# Reading a Nanobody Interface on a Tail Fiber Assembly Protein

A tryptophan, with its broad double ring, is the landmark of this site on the Tail Fiber Assembly Protein from Enterobacterales. It sits on a strand, in a patch that also offers valines, alanines, methionines and phenylalanines. What should a nanobody bring to such a surface?

The target, possibly one domain of the full protein: MGYCGLRIRIINMMLMKNFTATTKQLDGVSIMVFIDEDGNDWYKSQGEFSTTTLKFMFDEKGNVVAASWDASMLAPENLSVSEIEKKSVPVNFFEPGKRWVYDGEKITPFVYSQEELHQQAKDQLDRLLSDAREKIVIPQTKLMAGRTLTDSQLKELNTWLDYIDELEACDITVRPVNFPETPQ

The starting nanobody: EVQLVESGGGVVQPGGSLRLSCAASGFSISTYIMYWYRQAAGIERELIASIYPMGRTRYVDSVKGRFTISRDNSENTMYLQMNSLRAEDTGLYYCASADSYIIIFNPRFIPYWGQGTLVTVSS

The two are predicted to dock like this:
Amino acid sequence: MGYCGLRIRIINMMLMKNFTATTKQLDGVSIMVFIDEDGNDWYKSQGEFSTTTLKFMFDEKGNVVAASWDASMLAPENLSVSEIEKKSVPVNFFEPGKRWVYDGEKITPFVYSQEELHQQAKDQLDRLLSDAREKIVIPQTKLMAGRTLTDSQLKELNTWLDYIDELEACDITVRPVNFPETPQ
Amino acid sequence: EVQLVESGGGVVQPGGSLRLSCAASGFSISTYIMYWYRQAAGIERELIASIYPMGRTRYVDSVKGRFTISRDNSENTMYLQMNSLRAEDTGLYYCASADSYIIIFNPRFIPYWGQGTLVTVSS
């Protein structure tokens, strides 16, 4: 008996793709309806989802934007809708601050690409440099105008200049990125 | 007719505390999910805490142990107690609300928002 058989449980997970909103006239009143790419109406079709599954909306990149056990809570303007079994819902799905991606079969945690992580580090470095450069503008202008700084003012200026030097030497290609501590 | 109004923002030193309030009208806060979001300059707003109709609270990891969400149903007001504040907590703090039957991951789909209250943490 060497056969590893088997099978799938027959589960027909419903999928409605790429809804667009349109306006219909009904008894002289304009109403908004959502029609998927196959021409199916959301309000006529939402009852065909299983009552025991989690229904969720996702965008063209697969980002999950909202979910409900009740399909009627969803309004899928420019989105797609699918369902997953309760047992397939990720353990941490309901924790706040998490981002989720649907790949056509599963919902999995969002992961930034290496390029996105690099850009985040670059944006952080640019902010720190900009803030630090603002700290030296007035002392620098005073020195250029021929004024003398006090010993305390000169020490503070040199502290910010050292910090700028450290920021400019920072390697943002390594992970985790280690920014120097901002002077207080 | 639904309205959310934040208050209690201000300037505070690192390690300090602030308490934010969100006064709600047009609905009972006991029947909706109430959220606190924050937005630092140049960054997308982020969820920091939520409170559910049955009183369950949830927090993101970056504020756990420092922030406490609560509510007073008789005043229809939600609160955020912020302790051990850090420079990275600086931002515009929003309250928000949605029906408890939907879980919203993208804040653009949350129907009700306040206008925000500014918190600045600096020495």

Numbering runs sequentially along each chain and follows no antibody scheme. Every structure and outcome here comes from prediction, and none has been measured.

At the start, the binder's CDR3 runs along target Val65 to Ser68 and reaches that tryptophan, Trp100, while CDR2 and the framework meet the target loop around Pro96. Each step alters the running best, which is initially the starting nanobody.

## 1. p.Ile103Leu

Can moving one methyl group in CDR3 matter? With p.Ile103Leu, predicted affinity decreases, and the start remains the running best.

Binder Ile103 pairs its backbone with target Ala67 and rests against Phe94. The leucine variant cannot be placed reliably, so its contacts are unknown. Isoleucine branches close to the backbone and favors extended strands, which may support that pairing.

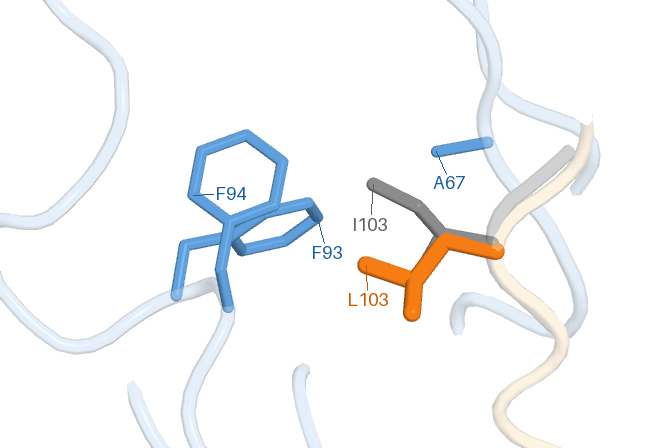
The p.Ile103Leu swap, with the old side chain in gray, the new in orange, and target Ala67, Phe93 and Phe94 in blue. Each close-up shows one of several predicted models, with close polar atoms joined by dashes; a bond that most other predictions lack is treated as absent in the text.

## 2. p.Phe105His

Is one aromatic ring as good as another in CDR3? The p.Phe105His variant underperforms severely in silico and is dropped.

Binder Phe105 nestles among target Val64, Val65, Phe93 and Trp100, with a backbone hydrogen bond to Val65. Histidine yields no dependable binding geometry. Its smaller, polar ring probably suits this greasy cluster poorly.

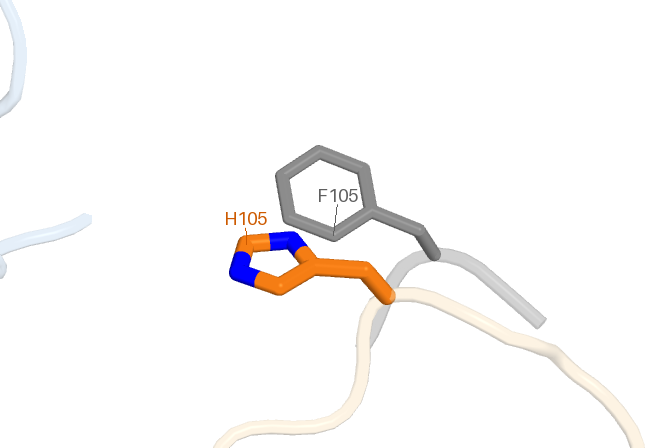
The p.Phe105His swap, with no target residue near enough to draw.

## 3. p.Tyr52Gly

What happens when p.Tyr52Gly strips a large side chain from CDR2? Predicted affinity increases, and this becomes the running best.

Neither tyrosine nor glycine touches the target consistently here, so contacts do not explain the gain.

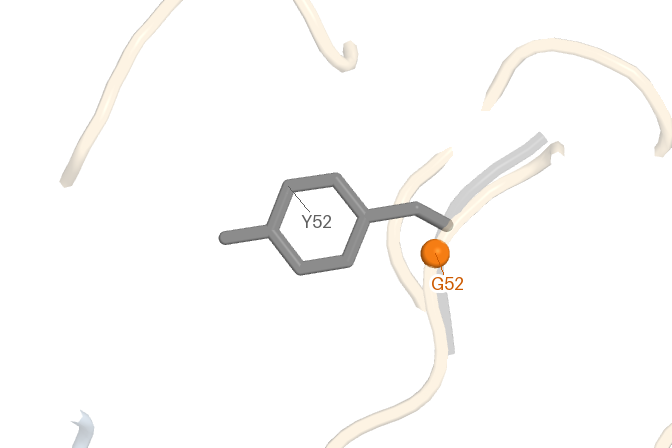
The p.Tyr52Gly swap, with no target residue within drawing range.

## 4. p.Asn106Lys

How does CDR3 take a positive charge? The p.Asn106Lys variant underperforms the running best in silico and is set aside.

Binder Asn106 leans on target Val65 and shares a backbone hydrogen bond with it. Lysine keeps the touch, loses the bond and lies near target Arg99. Repulsion and the lost bond plausibly outweigh a new packing contact between binder Arg58 and target Phe94.

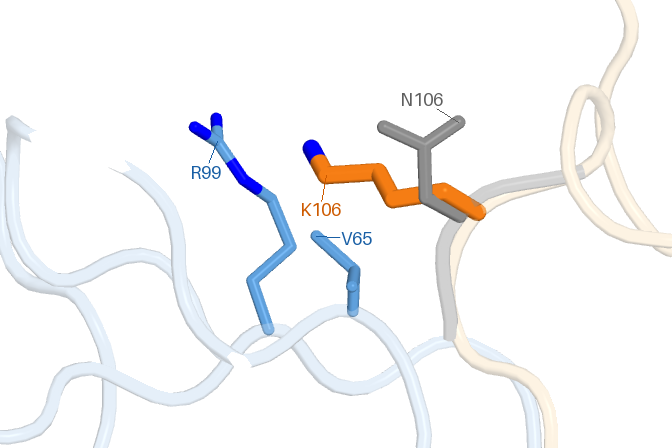
The p.Asn106Lys swap beside target Val65 and Arg99.

## 5. p.Tyr101Gly

And if p.Tyr101Gly removes a ring from CDR3? The variant outperforms the running best in silico, so Gly101 is carried forward with Gly52.

Binder Tyr101 lies against target Met73 while its backbone hydrogen-bonds to Ser68. Glycine keeps only the bond. The ring appears dispensable, and added backbone freedom may help the loop settle.

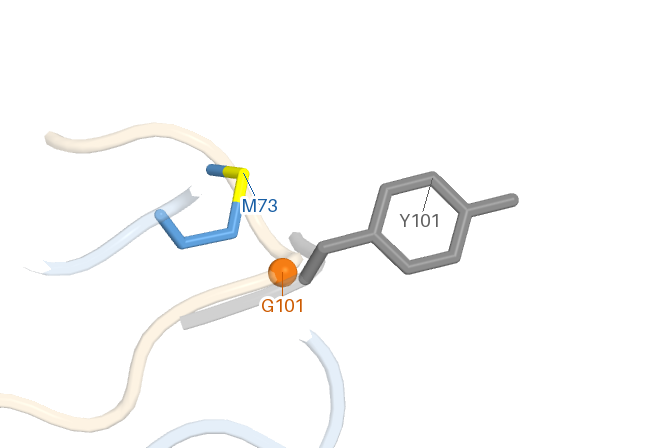
The p.Tyr101Gly swap beside target Met73.

## 6. p.Asp99Asn

What does neutralizing an acid in CDR3 do? Predicted affinity holds about level with p.Asp99Asn, and the running best keeps aspartate.

Both side chains contact target Met73. They have similar shapes and methionine is uncharged, which suggests that the charge contributes little.

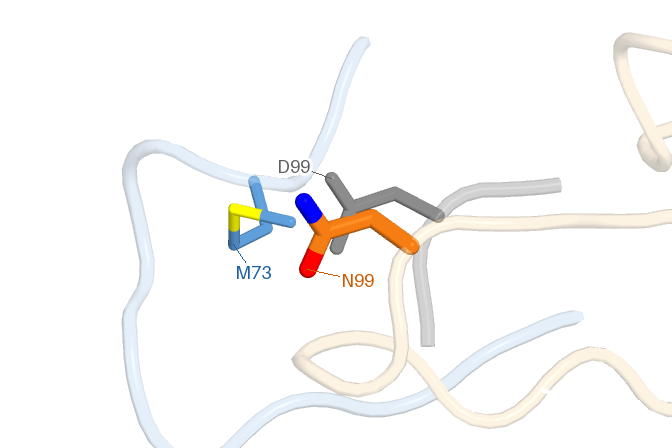
The p.Asp99Asn swap beside target Met73.

## 7. p.Ile102Gly and p.Phe105Gly

Suppose CDR3 takes two glycines together, p.Ile102Gly and p.Phe105Gly: what follows? Predicted affinity decreases sharply, and neither is kept.

In the running best, binder Ile102 fits against target Ala66, Met73 and Leu74, while Phe105 touches Ala66 as well as its earlier partners. Without these side chains, no trustworthy complex emerges. Lost hydrophobic packing is the likely cause, though this step cannot divide the blame.

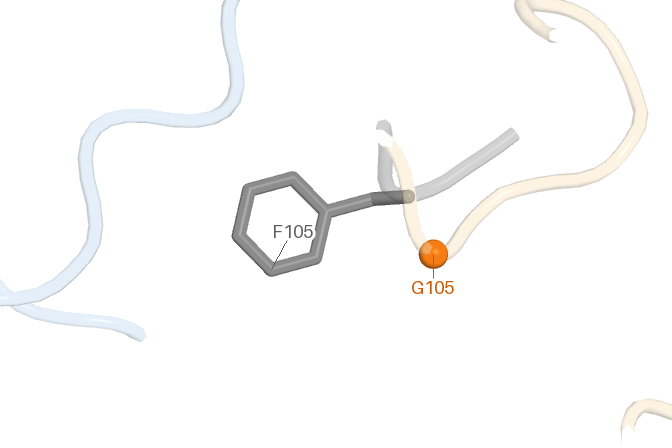
The p.Phe105Gly swap, with no target residue close enough to show.

## 8. p.Phe105Trp and p.Phe109Trp

How do larger rings fare in CDR3? Together, p.Phe105Trp and p.Phe109Trp underperform in silico, leaving the running best unchanged.

Binder Trp105 retains the phenylalanine's contacts and adds target Ala67. At binder position 109, tryptophan still meets target Val65 and Leu79 and also reaches Glu77. Touching more residues need not mean fitting better. The bulk may strain the fit, but either swap could be responsible.

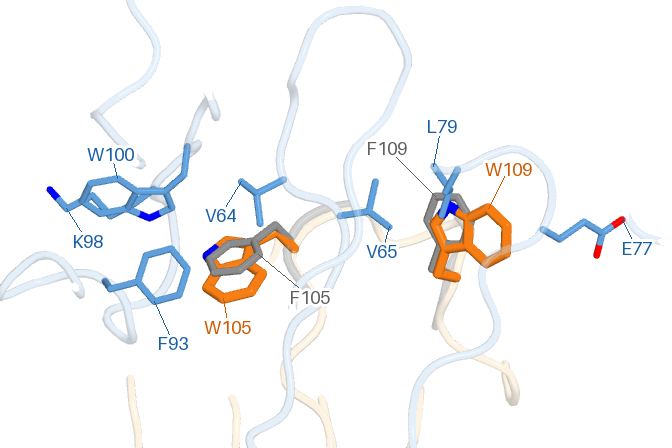
The p.Phe105Trp and p.Phe109Trp swaps among target Val64, Val65, Glu77, Leu79, Phe93 and Trp100.

## 9. p.Ile102Glu

What if p.Ile102Glu puts an acid into CDR3? Predicted affinity decreases steeply, so isoleucine stays.

The binder's position on the target becomes uncertain. Isoleucine's partners, target Ala66, Met73 and Leu74, are all nonpolar, and a carboxylate among them would presumably shed water with little in return.

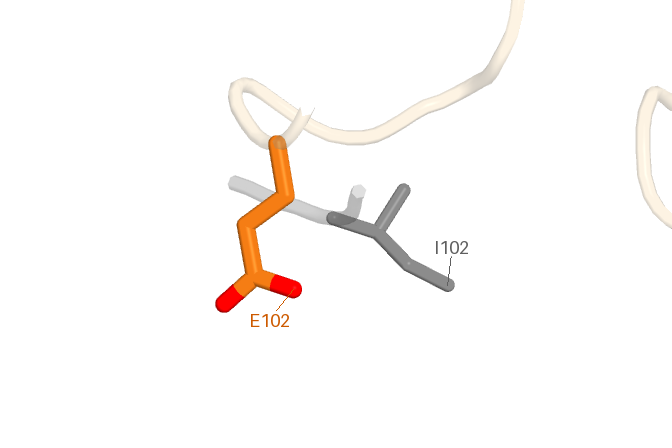
The p.Ile102Glu swap, with no target residue near enough to appear.

## 10. p.Asn106Trp

What does sheer bulk do at CDR3 position 106? The p.Asn106Trp variant roughly matches the running best in silico and is not adopted.

Tryptophan preserves both the packing and the backbone bond with target Val65 and adds Asn63, while binder Phe105 loses touch with target Ala66. Set beside lysine, this suggests that size matters less here than charge or backbone pairing.

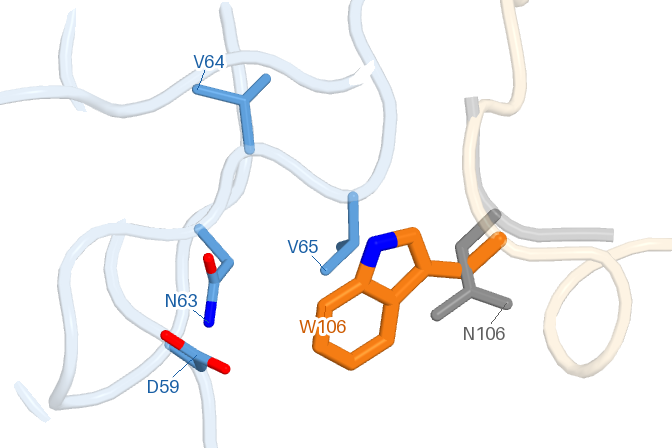
The p.Asn106Trp swap near target Asp59, Asn63, Val64 and Val65.

## 11. p.Ile102His

Can a mostly neutral ring stand in for isoleucine in CDR3? The p.Ile102His variant underperforms by a wide margin in silico and is discarded.

No reliable arrangement replaces the old packing against target Ala66, Met73 and Leu74. Alongside glutamate, histidine suggests that this patch resists polarity even without a full charge.

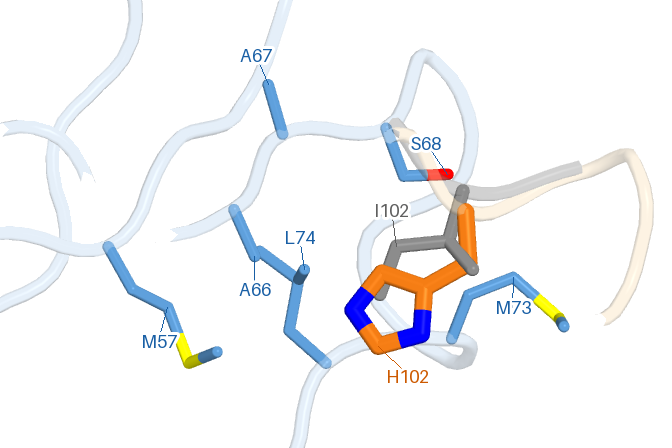
The p.Ile102His swap with target Met57, Ala66, Ala67, Ser68, Met73 and Leu74.

## 12. p.Arg58Leu

What comes of exchanging a CDR2 charge for a hydrocarbon? Predicted affinity is essentially unchanged by p.Arg58Leu, and arginine remains.

In the running best, binder Arg58 hydrogen-bonds to the backbone of target Phe94, lies against Phe94 and Pro96, and forms a salt bridge with Glu95. Leucine retains only the Pro96 contact. Perhaps those polar interactions barely repay the cost of displacing water.

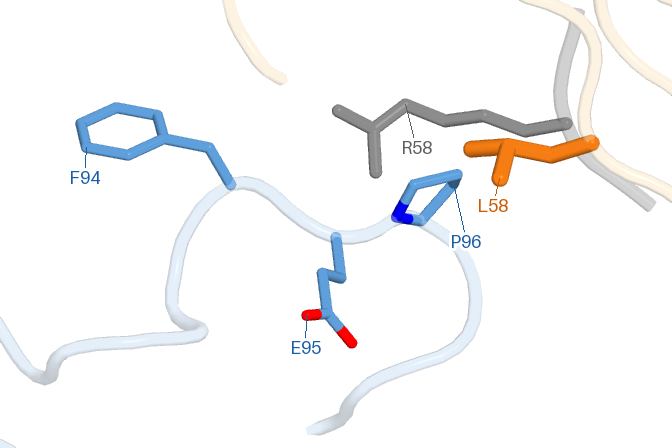
The p.Arg58Leu swap beside target Phe94, Glu95 and Pro96.

## 13. p.Asp99Met

Does a long, nonpolar side chain change things early in CDR3? With p.Asp99Met, the design performs about the same in silico, and the running best stands.

Aspartate rests against target Met73, whereas methionine only grazes it. Together with asparagine, this points to a tolerant position.

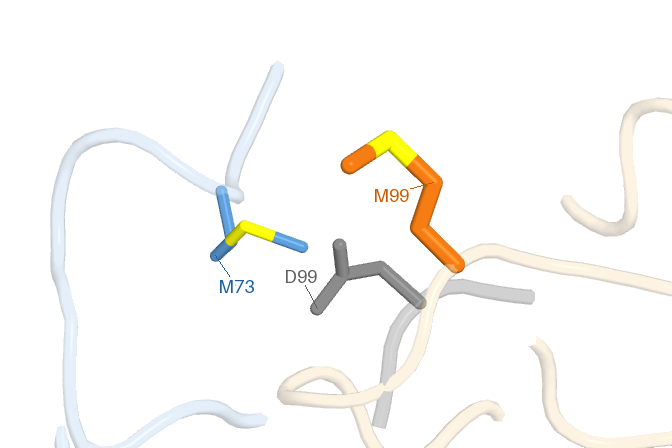
The p.Asp99Met swap next to target Met73.

## 14. p.Met54Asp and p.Phe109Leu

What about pairing p.Met54Asp in CDR2 with p.Phe109Leu in CDR3? Predicted affinity increases, and both swaps enter the running best.

Binder position 54 has no lasting target contact before or after. At 109, leucine keeps target Val65 but gives up Leu79. These contacts do not account for the gain, and neither swap can be credited alone.

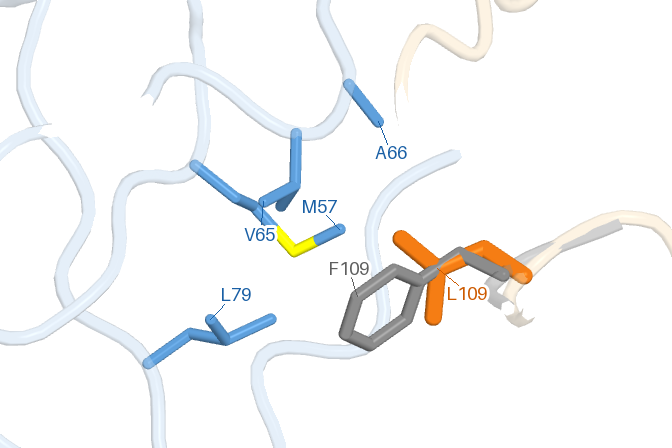
The p.Phe109Leu swap near target Met57, Val65, Ala66 and Leu79.

## 15. p.Ile102Tyr

How does a large aromatic do at CDR3 position 102? The p.Ile102Tyr variant underperforms in silico, so isoleucine is retained.

Tyrosine keeps target Ala66, Met73 and Leu74 and adds Met57, while binder Ile103 gains packing against target Ala67. The largely nonpolar ring may explain why it costs less than histidine or glutamate, though its shape seems less suitable than isoleucine's.

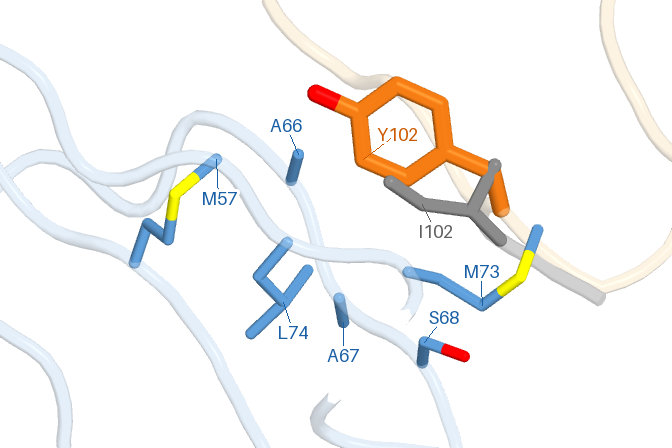
The p.Ile102Tyr swap among target Met57, Ala66, Ala67, Ser68, Met73 and Leu74.

## What does this target want?

The overall best carries p.Tyr52Gly, p.Met54Asp, p.Tyr101Gly and p.Phe109Leu. It far outperforms the start in silico, although confidence in its predicted interface is moderate.

Its sequence: EVQLVESGGGVVQPGGSLRLSCAASGFSISTYIMYWYRQAAGIERELIASIGPDGRTRYVDSVKGRFTISRDNSENTMYLQMNSLRAEDTGLYYCASADSGIIIFNPRLIPYWGQGTLVTVSS

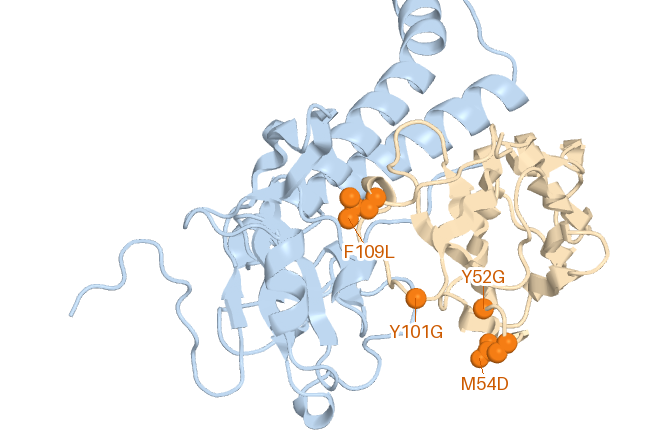
The whole final complex, with the target pale blue, the binder pale orange and the side chains that differ from the start as orange spheres.

The predictions favor a CDR3 whose backbone hydrogen-bonds to target Val65, Ala67 and Ser68, with well-fitted hydrophobic side chains carrying the interface. Binder position 102 calls for a compact aliphatic group against target Ala66, Met73 and Leu74. Position 103 prefers isoleucine to leucine, and 105 does best with phenylalanine beside target Phe93 and Trp100.

Elsewhere on the binder, they favor glycine over tyrosine at 52 and 101, and Asp54 with Leu109 as a pair, while 58 and 99 tolerate the swaps tried. They disfavor polar residues or tyrosine at 102, histidine at 105, glycines at both 102 and 105, paired tryptophans at 105 and 109, and a positive charge at 106 near target Arg99.